A binder for this site had to cope with a largely helical surface crowded with charge. Lysine and arginine side chains ran across it, mixed with glutamates, asparagines and a few small nonpolar patches, so the problem was to pair up charges while still finding something to pack against. The target was a DUF3574 domain-containing protein from Alphaproteobacteria, possibly just one domain of it, and the binder was an antibody Fv. All structures and all effects of sequence changes described here were computed, and none was measured.

Target sequence: MRTAQLFFGQNVGGKPGVSAAEFRKFVDEELTPRFPSGLTVLEGGGQWKGDENKLIREASKVVVLVLPNGIDANLKLNAARKAYKARFNQESVLLVTQPACVDF

Starting heavy and light chains: VH: EVQLQQPGPVLVKPGASVRMSCKASGYTFTKFEMNWVKQSHGKSLEWIGIIYPKYGTAKYNQKFKGKATLTVDTSSSTAYMELNSLTSEDSAVYYCTRDASGDDTTDGLDYWGQGTSVTVSS VL: DVVLTQTPLSLPVNIGDQASISCKSTKSLLDADGLEKLDWYLQKPGQSPQLLIYLVSYRYSGVPDRFSGSGSGTDFTLKISRVEAEDLGVYYCFQDKSPPTFGSGTKLEIK

The predicted pose of the binder on its target:
Amino acid sequence: MRTAQLFFGQNVGGKPGVSAAEFRKFVDEELTPRFPSGLTVLEGGGQWKGDENKLIREASKVVVLVLPNGIDANLKLNAARKAYKARFNQESVLLVTQPACVDF
Amino acid sequence: EVQLQQPGPVLVKPGASVRMSCKASGYTFTKFEMNWVKQSHGKSLEWIGIIYPKYGTAKYNQKFKGKATLTVDTSSSTAYMELNSLTSEDSAVYYCTRDASGDDTTDGLDYWGQGTSVTVSS
Amino acid sequence: DVVLTQTPLSLPVNIGDQASISCKSTKSLLDADGLEKLDWYLQKPGQSPQLLIYLVSYRYSGVPDRFSGSGSGTDFTLKISRVEAEDLGVYYCFQDKSPPTFGSGTKLEIK
């Protein structure tokens, strides 16, 4: 088993652009069908130093999943990230995975 | 049966534009991404770009930005590529090809059109 | 851009020989989701490319088991255990990190 965290940035073209309603529709259409055992959506904010040492902030949604190891789960993660990038014209979706012991 | 039908060879003049089609059948068109690939004579394959029929959004290889425009007509299950300002360097075979990842169980470019040969001559 | 270098560029064989084709990438193709999106395609004379192997080692439906893919990171190999006449053509590796790129090609031909 492993945990997966998907970081969905909410800016489009460097400006806020993905609404709460749009994100909820994305989750309902693209994430829940692929991960029916469930997911948790966390509200977040990213911060970093950009060009010329300028502080940059972006709202984000973090989706936390608990997944089996194996190619089937990997293919679903890939497809979900591609769907978000296509739907909201994003360049990337950060994914972090860690091995985990899981009990229900 | 999945099929991608492309038109036959075209001869065009320098400076003109050409728009070629890729008509899909045998699958749900909006579920799978469509790629376009250039093959120049005696050269390897070059990826031009991808279009997401469900959303109509396209992404391009930087080399082809401004040269190629990708569109879809979902009512006819047809993808299009337009090449503008044609030069002899645009003479090539152009393929449309489906990304299999739309079904979440495979990956790769699993179906290819037969290719449209474009010849630019003065 | 990620460059895929294939060796050899030409591979003359007899029918029944084993063949081996190398593809080397300038960057690791491993992603955090555990996928390595390295494909192999065959373009037979006068035909469109056809998918043989995806994700390094998975045979696409209908591809004979004499084809096998292996490798990781930056080094990948396609093997054909017993070459048949229908295997002749040009083999390309392909990766889909941004932007997607194809290898230079390896022509499998009769000695």
């Amino acid at each position: 088993m492993r945990t997966a965290q998907l970081f969905f940035g909410q800016n489009v073209g460097g400006k806020p652009g993905v609404s709460a309603a749009e994100f909820r529709k994305f989750v309902d259409e693209e994430l829940t069908p692929r991960f029916p055992s469930g997911l948790t959506v966390l509200e977040g904010g990213g911060q970093w130093k950009g060009d010329e040492n300028k502080l940059i902030r972006e709202a984000s949604k973090v989706v936390v999943l608990v997944l089996p190891n194996g190619i089937d789960a990997n293919l679903k993660l890939n497809a979900a990230r591609k769907a978000y990038k296509a739907r909201f014209n994003q360049e990337s979706v950060l994914l972090v995975t860690q091995p985990a012991c899981v009990d229900f | 049966e999945v099929q991608l039908q492309q038109p036959g060879p075209v001869l065009v003049k320098p400076g003109a534009s050409v728009r070629m089609s890729c008509k899909a059948s045998g699958y749900t068109f909006t579920k799978f991404e469509m790629n376009w690939v250039k093959q120049s004579h005696g050269k390897s394959l070059e990826w031009i770009g991808i279009i997401y029929p469900k959303y109509g959004t396209a992404k391009y290889n930087q080399k082809f930005k401004g040269k190629a425009t990708l569109t879809v007509d979902t009512s006819s299950s047809t993808a299009y590529m337009e090449l503008n300002s044609l030069t002899s360097e645009d003479s090539a075979v152009y393929y449309c090809t489906r990304d299999a990842s739309g079904d979440d169980t495979t990956d790769g470019l699993d179906y290819w059109g037969q290719g449209t040969s474009v010849t630019v001559s003065s | 851009d990620v460059v895929l270098t294939q060796t050899p560029l030409s591979l003359p064989v007899n029918i029944g020989d084993q063949a081996s084709i190398s593809c080397k990438s300038t960057k690791s193709l491993l992603d955090a989701d555990g996928l390595e999106k390295l494909d192999w395609y065959l373009q037979k004379p006068g035909q469109s490319p056809q998918l043989l192997i995806y994700l390094v080692s998975y045979r696409y439906s209908g591809v004979p088991d004499r084809f096998s893919g292996s490798g990781s990171g930056t080094d990948f190999t396609l093997k054909i255990s017993r070459v048949e006449a229908e295997d002749l053509g040009v083999y390309y590796c392909f990766q889909d990190k941004s932007p997607p790129t194809f290898g230079s090609g390896t022509k499998l031909e009769i000695k």

Residues are numbered sequentially along each chain, not by an antibody numbering scheme. Binder residues are labelled heavy or light, and those without a chain label belong to the target. Each design was made from the baseline, the best sequence up to that point, and compared with it.

## Design 1: light Tyr58

Light Y58E, in CDR-L2, was predicted to diminish binding and was not kept. The tyrosine had packed against the target's Ile71, and the glutamate still did. The difference probably lay in the quality of that contact, since an aromatic ring is a better partner for an aliphatic side chain than a carboxylate that prefers water.

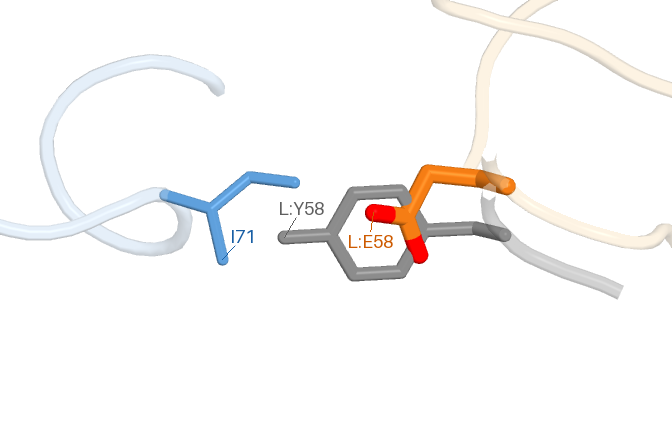
Light Y58E beside target Ile71, with the old side chain in gray, the new one in orange and target residues in blue. Throughout, dashed lines are the polar contacts of just the one model drawn; the text follows the consensus of the predictions, so the two can differ.

## Design 2: heavy Tyr55

With heavy Y55Q, in CDR-H2, computed binding went down sharply. The tyrosine had hydrogen-bonded to Glu30 and lain against Ala86 and Arg87, whereas glutamine only grazed Arg87. The salt bridges from heavy Glu33 to Lys82 and from heavy Lys54 to Glu30 also disappeared, and new contacts from CDR-H3 did not compensate. Glutamine can form hydrogen bonds, but it apparently could not replace the reach and flat surface of the ring. The starting sequence remained the baseline.

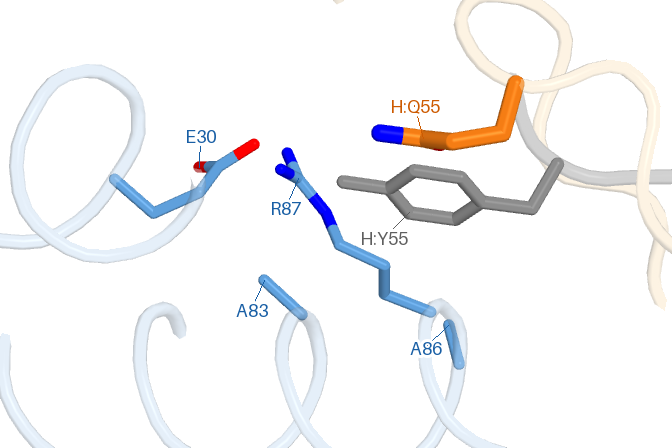
Heavy Y55Q with target Glu30, Ala83, Ala86 and Arg87.

## Design 3: heavy Tyr55, heavy Asp99 and light Asp33

The combination heavy Y55P + heavy D99I + light D33E was predicted to bind far more weakly and was dropped. No reliable bound arrangement emerged, so only the old contacts could be described. Besides the tyrosine's interactions, the substitutions removed the charge that heavy Asp99 in CDR-H3 had paired with Lys82. They also lengthened light Asp33 in CDR-L1, which had formed a salt bridge with Arg81 and packed against Leu77 and Leu95. Any of these changes could have contributed.

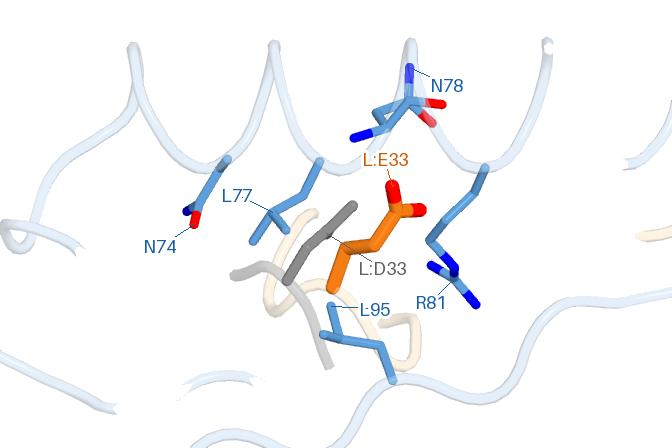
Light D33E with target Asn74, Leu77, Asn78, Arg81 and Leu95.

## Design 4: light Pro99

Light P99T, in CDR-L3, was predicted to boost binding and became the new baseline. Neither proline nor threonine made a lasting contact with the target, and light Leu55 actually lost its packing against Ile71. The contacts therefore did not explain the gain. Replacing the proline may have let the loop settle differently, but that was only a guess.

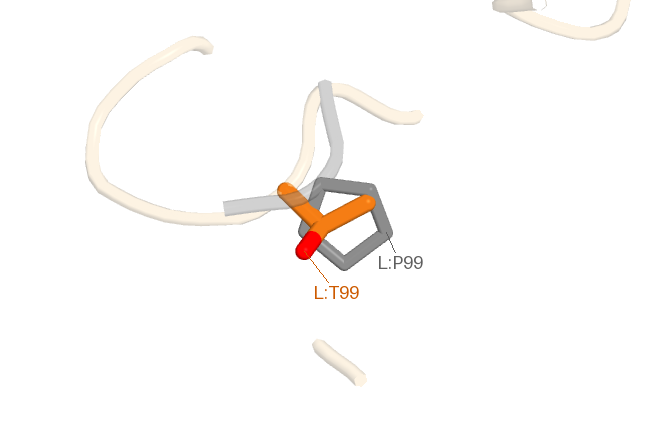
Light P99T, with no target residue near enough to be drawn.

## Design 5: heavy Tyr55

Heavy Y55L was predicted to bind much worse, and the tyrosine stayed. In this baseline it packed against Ala86 and Arg87 and hydrogen-bonded to the latter. Leucine retained only the packing on Arg87. Heavy Lys54 also ended up near the like charge of Arg87, and heavy Glu33 lost its salt bridge to Lys82. Nonpolar bulk alone seemed no more able to stand in for tyrosine than the polar glutamine had been.

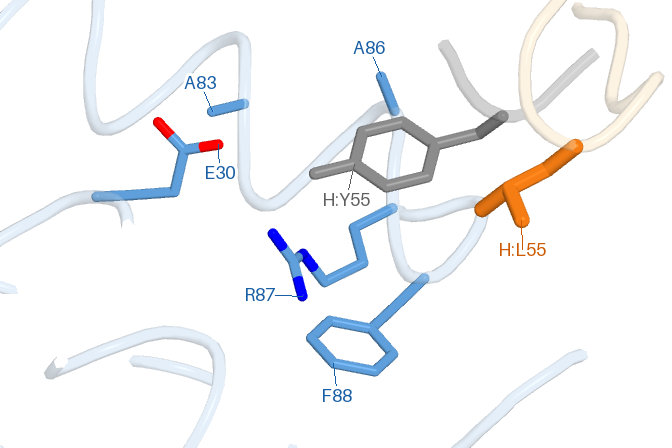
Heavy Y55L with target Glu30, Ala83, Ala86, Arg87 and Phe88.

## Design 6: light Gly34

Computed binding went down with light G34S, in CDR-L1, so the glycine was retained. Both residues merely brushed Asn74. Next door, however, light Asp33 lost a backbone hydrogen bond to Arg2 and traded packing on Leu77 for packing on Leu95. Glycine allows backbone angles that other residues disfavor, so serine may have altered how the loop presented its neighbors.

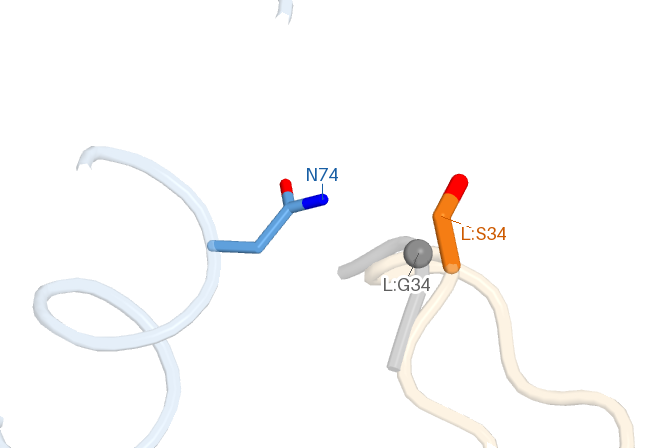
Light G34S beside target Asn74.

## Design 7: heavy Asp104, light Leu35 and light Leu55

Together, heavy D104N + light L35K + light L55T were predicted to diminish binding greatly, and none was carried forward. In CDR-H3, the salt bridge from heavy Asp104 to Arg34 became a neutral hydrogen bond with some packing. Light Leu35 in CDR-L1 had rested on Asn74, Leu75 and Asn78, while lysine hardly reached Asn74 and brought positive charge toward an already basic surface. Light Thr55 in CDR-L2 packed on Ile71, which the leucine had only skimmed. The lost charge pair and the lost leucine packing were both plausible causes, and this design could not separate them.

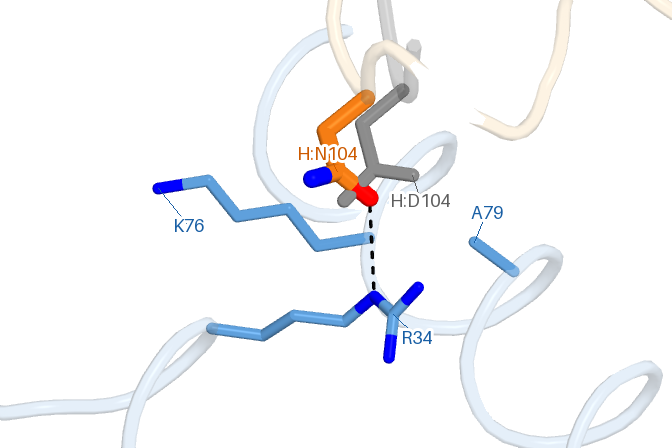
Heavy D104N with target Arg34, Lys76 and Ala79.

## Design 8: heavy Tyr55

Heavy Y55T was predicted to bind far more weakly, leaving the baseline unchanged. Like leucine, threonine packed on Arg87 but gave up the hydrogen bond to it and the contact with Ala86, and heavy Lys54 again lay close to the arginine. Heavy Tyr52 picked up contacts with Glu30 and Arg87, while heavy Glu33 and heavy Ser101 lost their bonds to Lys82. Every replacement tried at heavy position 55 had lacked the ring and the reach of tyrosine, which suggested that those features mattered.

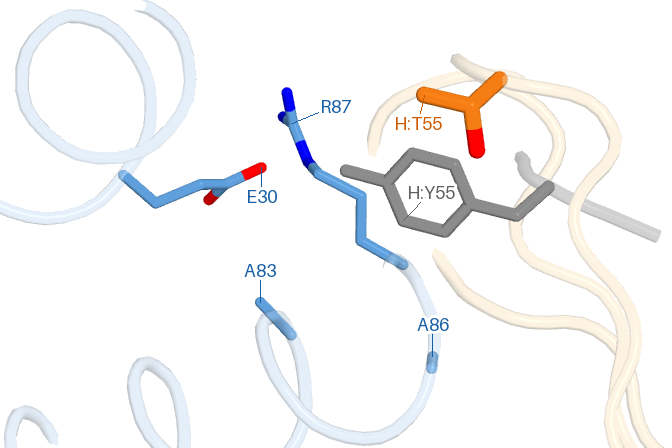
Heavy Y55T with target Glu30, Ala83, Ala86 and Arg87.

## Design 9: heavy Glu33

With heavy E33L, in CDR-H1, computed binding went up, and the substitution joined light P99T in the baseline. The glutamate had formed a salt bridge with Lys82. Leucine instead packed against Lys82 and Ala86, and heavy Tyr52 gained a hydrogen bond to Glu30 along with packing on Glu30 and Ala83. Some contacts were lost, including heavy Lys54 with Glu30 and heavy Tyr55 with Ala86.

A lysine offers a hydrocarbon stem as well as a charged tip, and beside an alanine that stem can form a small nonpolar patch. With CDR-H3 able to supply acidic partners for Lys82, covering this patch was probably worth more than another carboxylate.

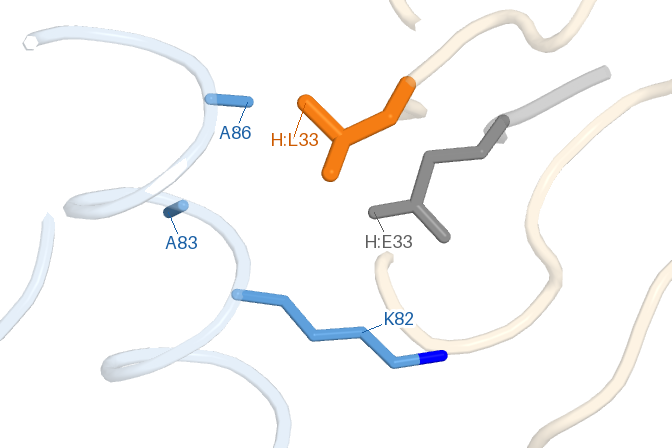
Heavy E33L with target Lys82, Ala83 and Ala86.

## Design 10: light Leu35

Light L35Y was predicted to bind about as well as the baseline and was not adopted. Leucine had packed on Asn74, Leu75 and Asn78. Tyrosine lay against Gly70, Ile71 and Asn74 instead and hydrogen-bonded to the backbone of Ile71, while light Asp33 lost its salt bridge to Arg81. The gains and losses appeared to cancel, so a larger side chain fitted here without any computed advantage.

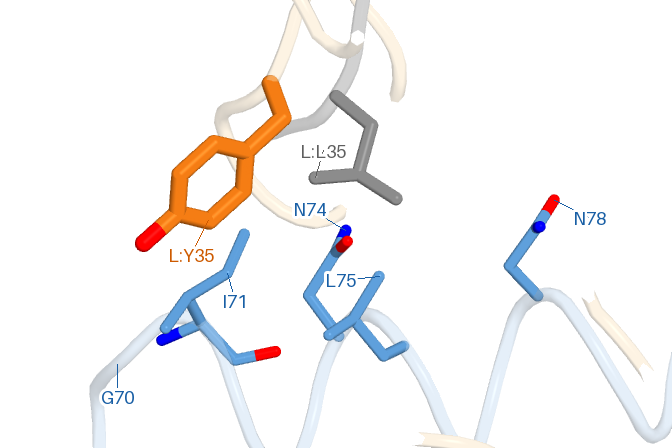
Light L35Y with target Gly70, Ile71, Asn74, Leu75 and Asn78.

## Design 11: heavy Ser101

Heavy S101G, in CDR-H3, was predicted to diminish binding and was set aside. Serine had packed against Ala79, which glycine scarcely touched. Elsewhere, light Leu35 lost its packing on Leu75, and the hydrogen bond to Arg87 passed from heavy Tyr52 to heavy Tyr55. Removing even this small side chain may have left a gap and made the loop more flexible.

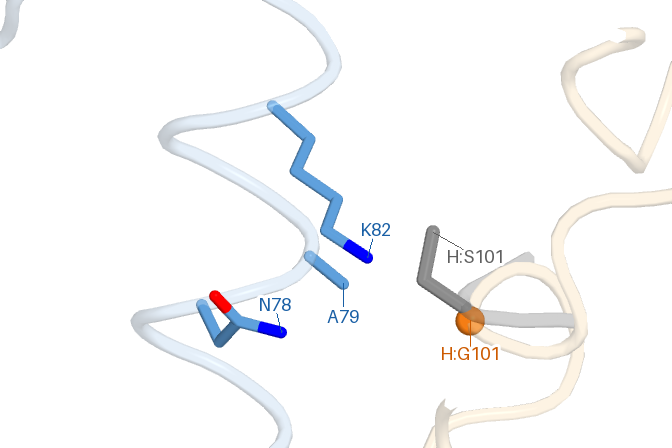
Heavy S101G with target Asn78, Ala79 and Lys82.

## Design 12: heavy Tyr52

The design carrying heavy Y52Q, in CDR-H2, was predicted to bind worse, so the baseline stood. The tyrosine had hydrogen-bonded to Glu30 and Arg87 and packed against both, as well as Ala83 and Ala86. Glutamine reached only Arg87, packing on it and bonding to its backbone. The ring's value probably lay in spanning separate stretches of the target, covering the alanines while its hydroxyl served the charged residues.

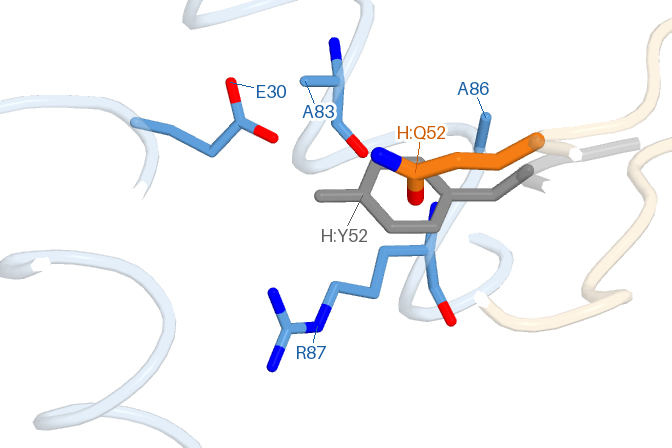
Heavy Y52Q with target Glu30, Ala83, Ala86 and Arg87.

## Design 13: heavy Thr57, light Val56 and light Tyr60

Heavy T57N + light V56A + light Y60F was predicted to bind more tightly, and all three substitutions entered the baseline. In CDR-H2, asparagine did what threonine had done, packing on Arg87 and hydrogen-bonding to its backbone. The two CDR-L2 positions had no persistent contact with the target before or after. Heavy Ile50 gained packing on Ala86, while light Asp33 lost it on Leu95. These shifts did not clearly explain the improvement, and no single substitution could be credited.

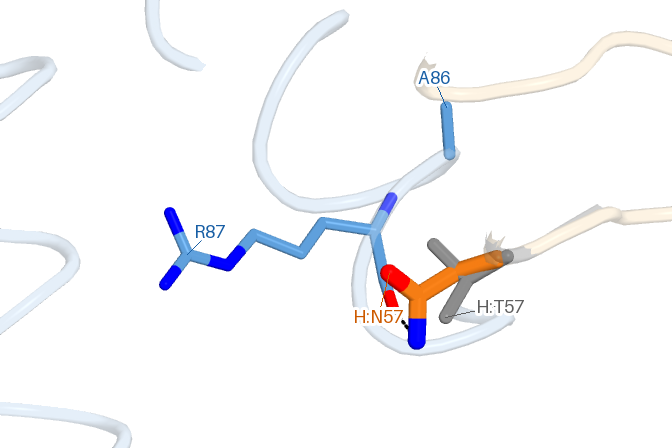
Heavy T57N with target Ala86 and Arg87.

## Design 14: heavy Leu33

Computed binding went down steeply with heavy L33D, and the leucine was kept. It had packed on Lys82 and Ala86, whereas aspartate made no stable contact with the target. Heavy Ile50 lost Ala86 and heavy Tyr52 lost Glu30, although heavy Lys54 regained its salt bridge to Glu30. Aspartate was probably too short to pair with Lys82 as glutamate had, and too polar to cover the patch as leucine did.

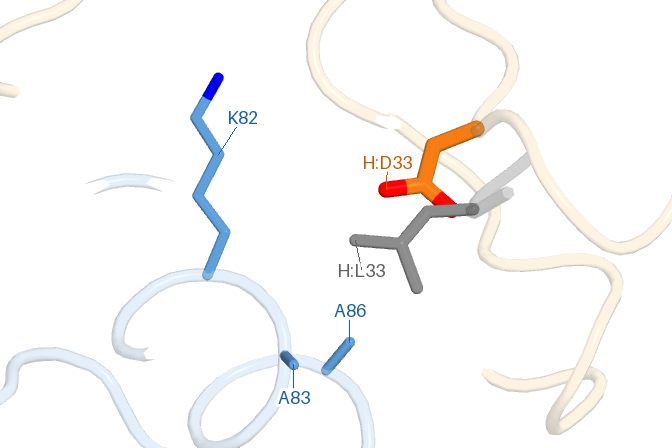
Heavy L33D with target Lys82, Ala83 and Ala86.

## Design 15: heavy Asp107, light Asp31 and light Asp33

The set heavy D107P + light D31Q + light D33S was predicted to bind far worse and was discarded. The complex could not be modelled with confidence. In the baseline, heavy Asp107 in CDR-H3 had formed a salt bridge with Lys82 and a hydrogen bond with Asn78, and both CDR-L1 aspartates had paired with Arg81. Stripping this much negative charge from opposite a basic helix was a likely cause, but the proline could also have distorted CDR-H3.

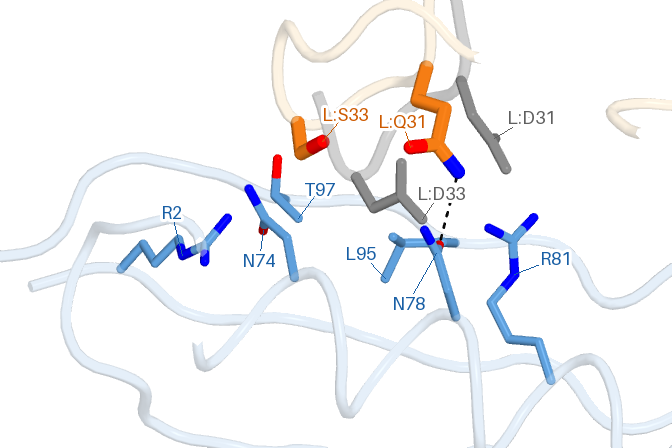
Light D33S and light D31Q with target Arg2, Asn74, Asn78, Arg81, Leu95 and Thr97.

## The resulting antibody

The best sequence overall was design 13, carrying heavy E33L + heavy T57N + light V56A + light Y60F + light P99T. It was predicted to bind far better than the starting antibody, and its interface was modelled with confidence.

Final heavy and light chains: VH: EVQLQQPGPVLVKPGASVRMSCKASGYTFTKFLMNWVKQSHGKSLEWIGIIYPKYGNAKYNQKFKGKATLTVDTSSSTAYMELNSLTSEDSAVYYCTRDASGDDTTDGLDYWGQGTSVTVSS VL: DVVLTQTPLSLPVNIGDQASISCKSTKSLLDADGLEKLDWYLQKPGQSPQLLIYLASYRFSGVPDRFSGSGSGTDFTLKISRVEAEDLGVYYCFQDKSTPTFGSGTKLEIK

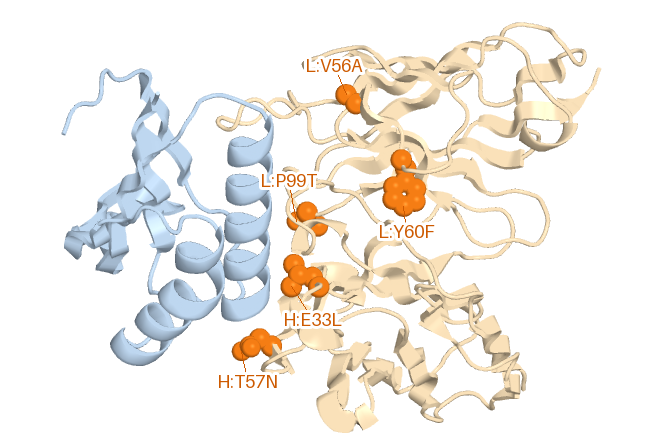
The whole final complex, with the target in pale blue, the binder in pale orange and side chains that differ from the start as orange spheres.

## What this target wanted from a binder

The predictions favored aromatic and nonpolar side chains over the patch around Ala83, Ala86 and the stems of Lys82 and Arg87. Leucine suited heavy position 33 better than either acid, with heavy Ile50 packing alongside. Tyrosine was preferred at heavy positions 52 and 55, where the final model had hydrogen bonds reaching Glu30 and Arg87 from the first and Glu29 from the second. Shortening or removing the ring at heavy position 55 consistently brought large predicted losses.

Around that patch, the favored design matched charges. Heavy Asp99, heavy Asp107 and light Asp96 met Lys82, light Asp31 and light Asp33 met Arg81, and heavy Asp104 met Arg34, while heavy Lys54 and heavy Lys59 paired with Glu29 and Glu91. Designs that neutralized some of these aspartates fared much worse in the predictions, although each carried other changes too.

At the light-chain edge, the predictions favored tyrosine at position 58 against Ile71 and either leucine or tyrosine at position 35. They also favored keeping light Gly34 and heavy Ser101, and accepted threonine over proline at light position 99 for reasons the contacts did not reveal. What they argued against was replacing the CDR-H2 tyrosines, removing several acids at once, and putting a carboxylate where the target offered nonpolar surface, even beside a lysine.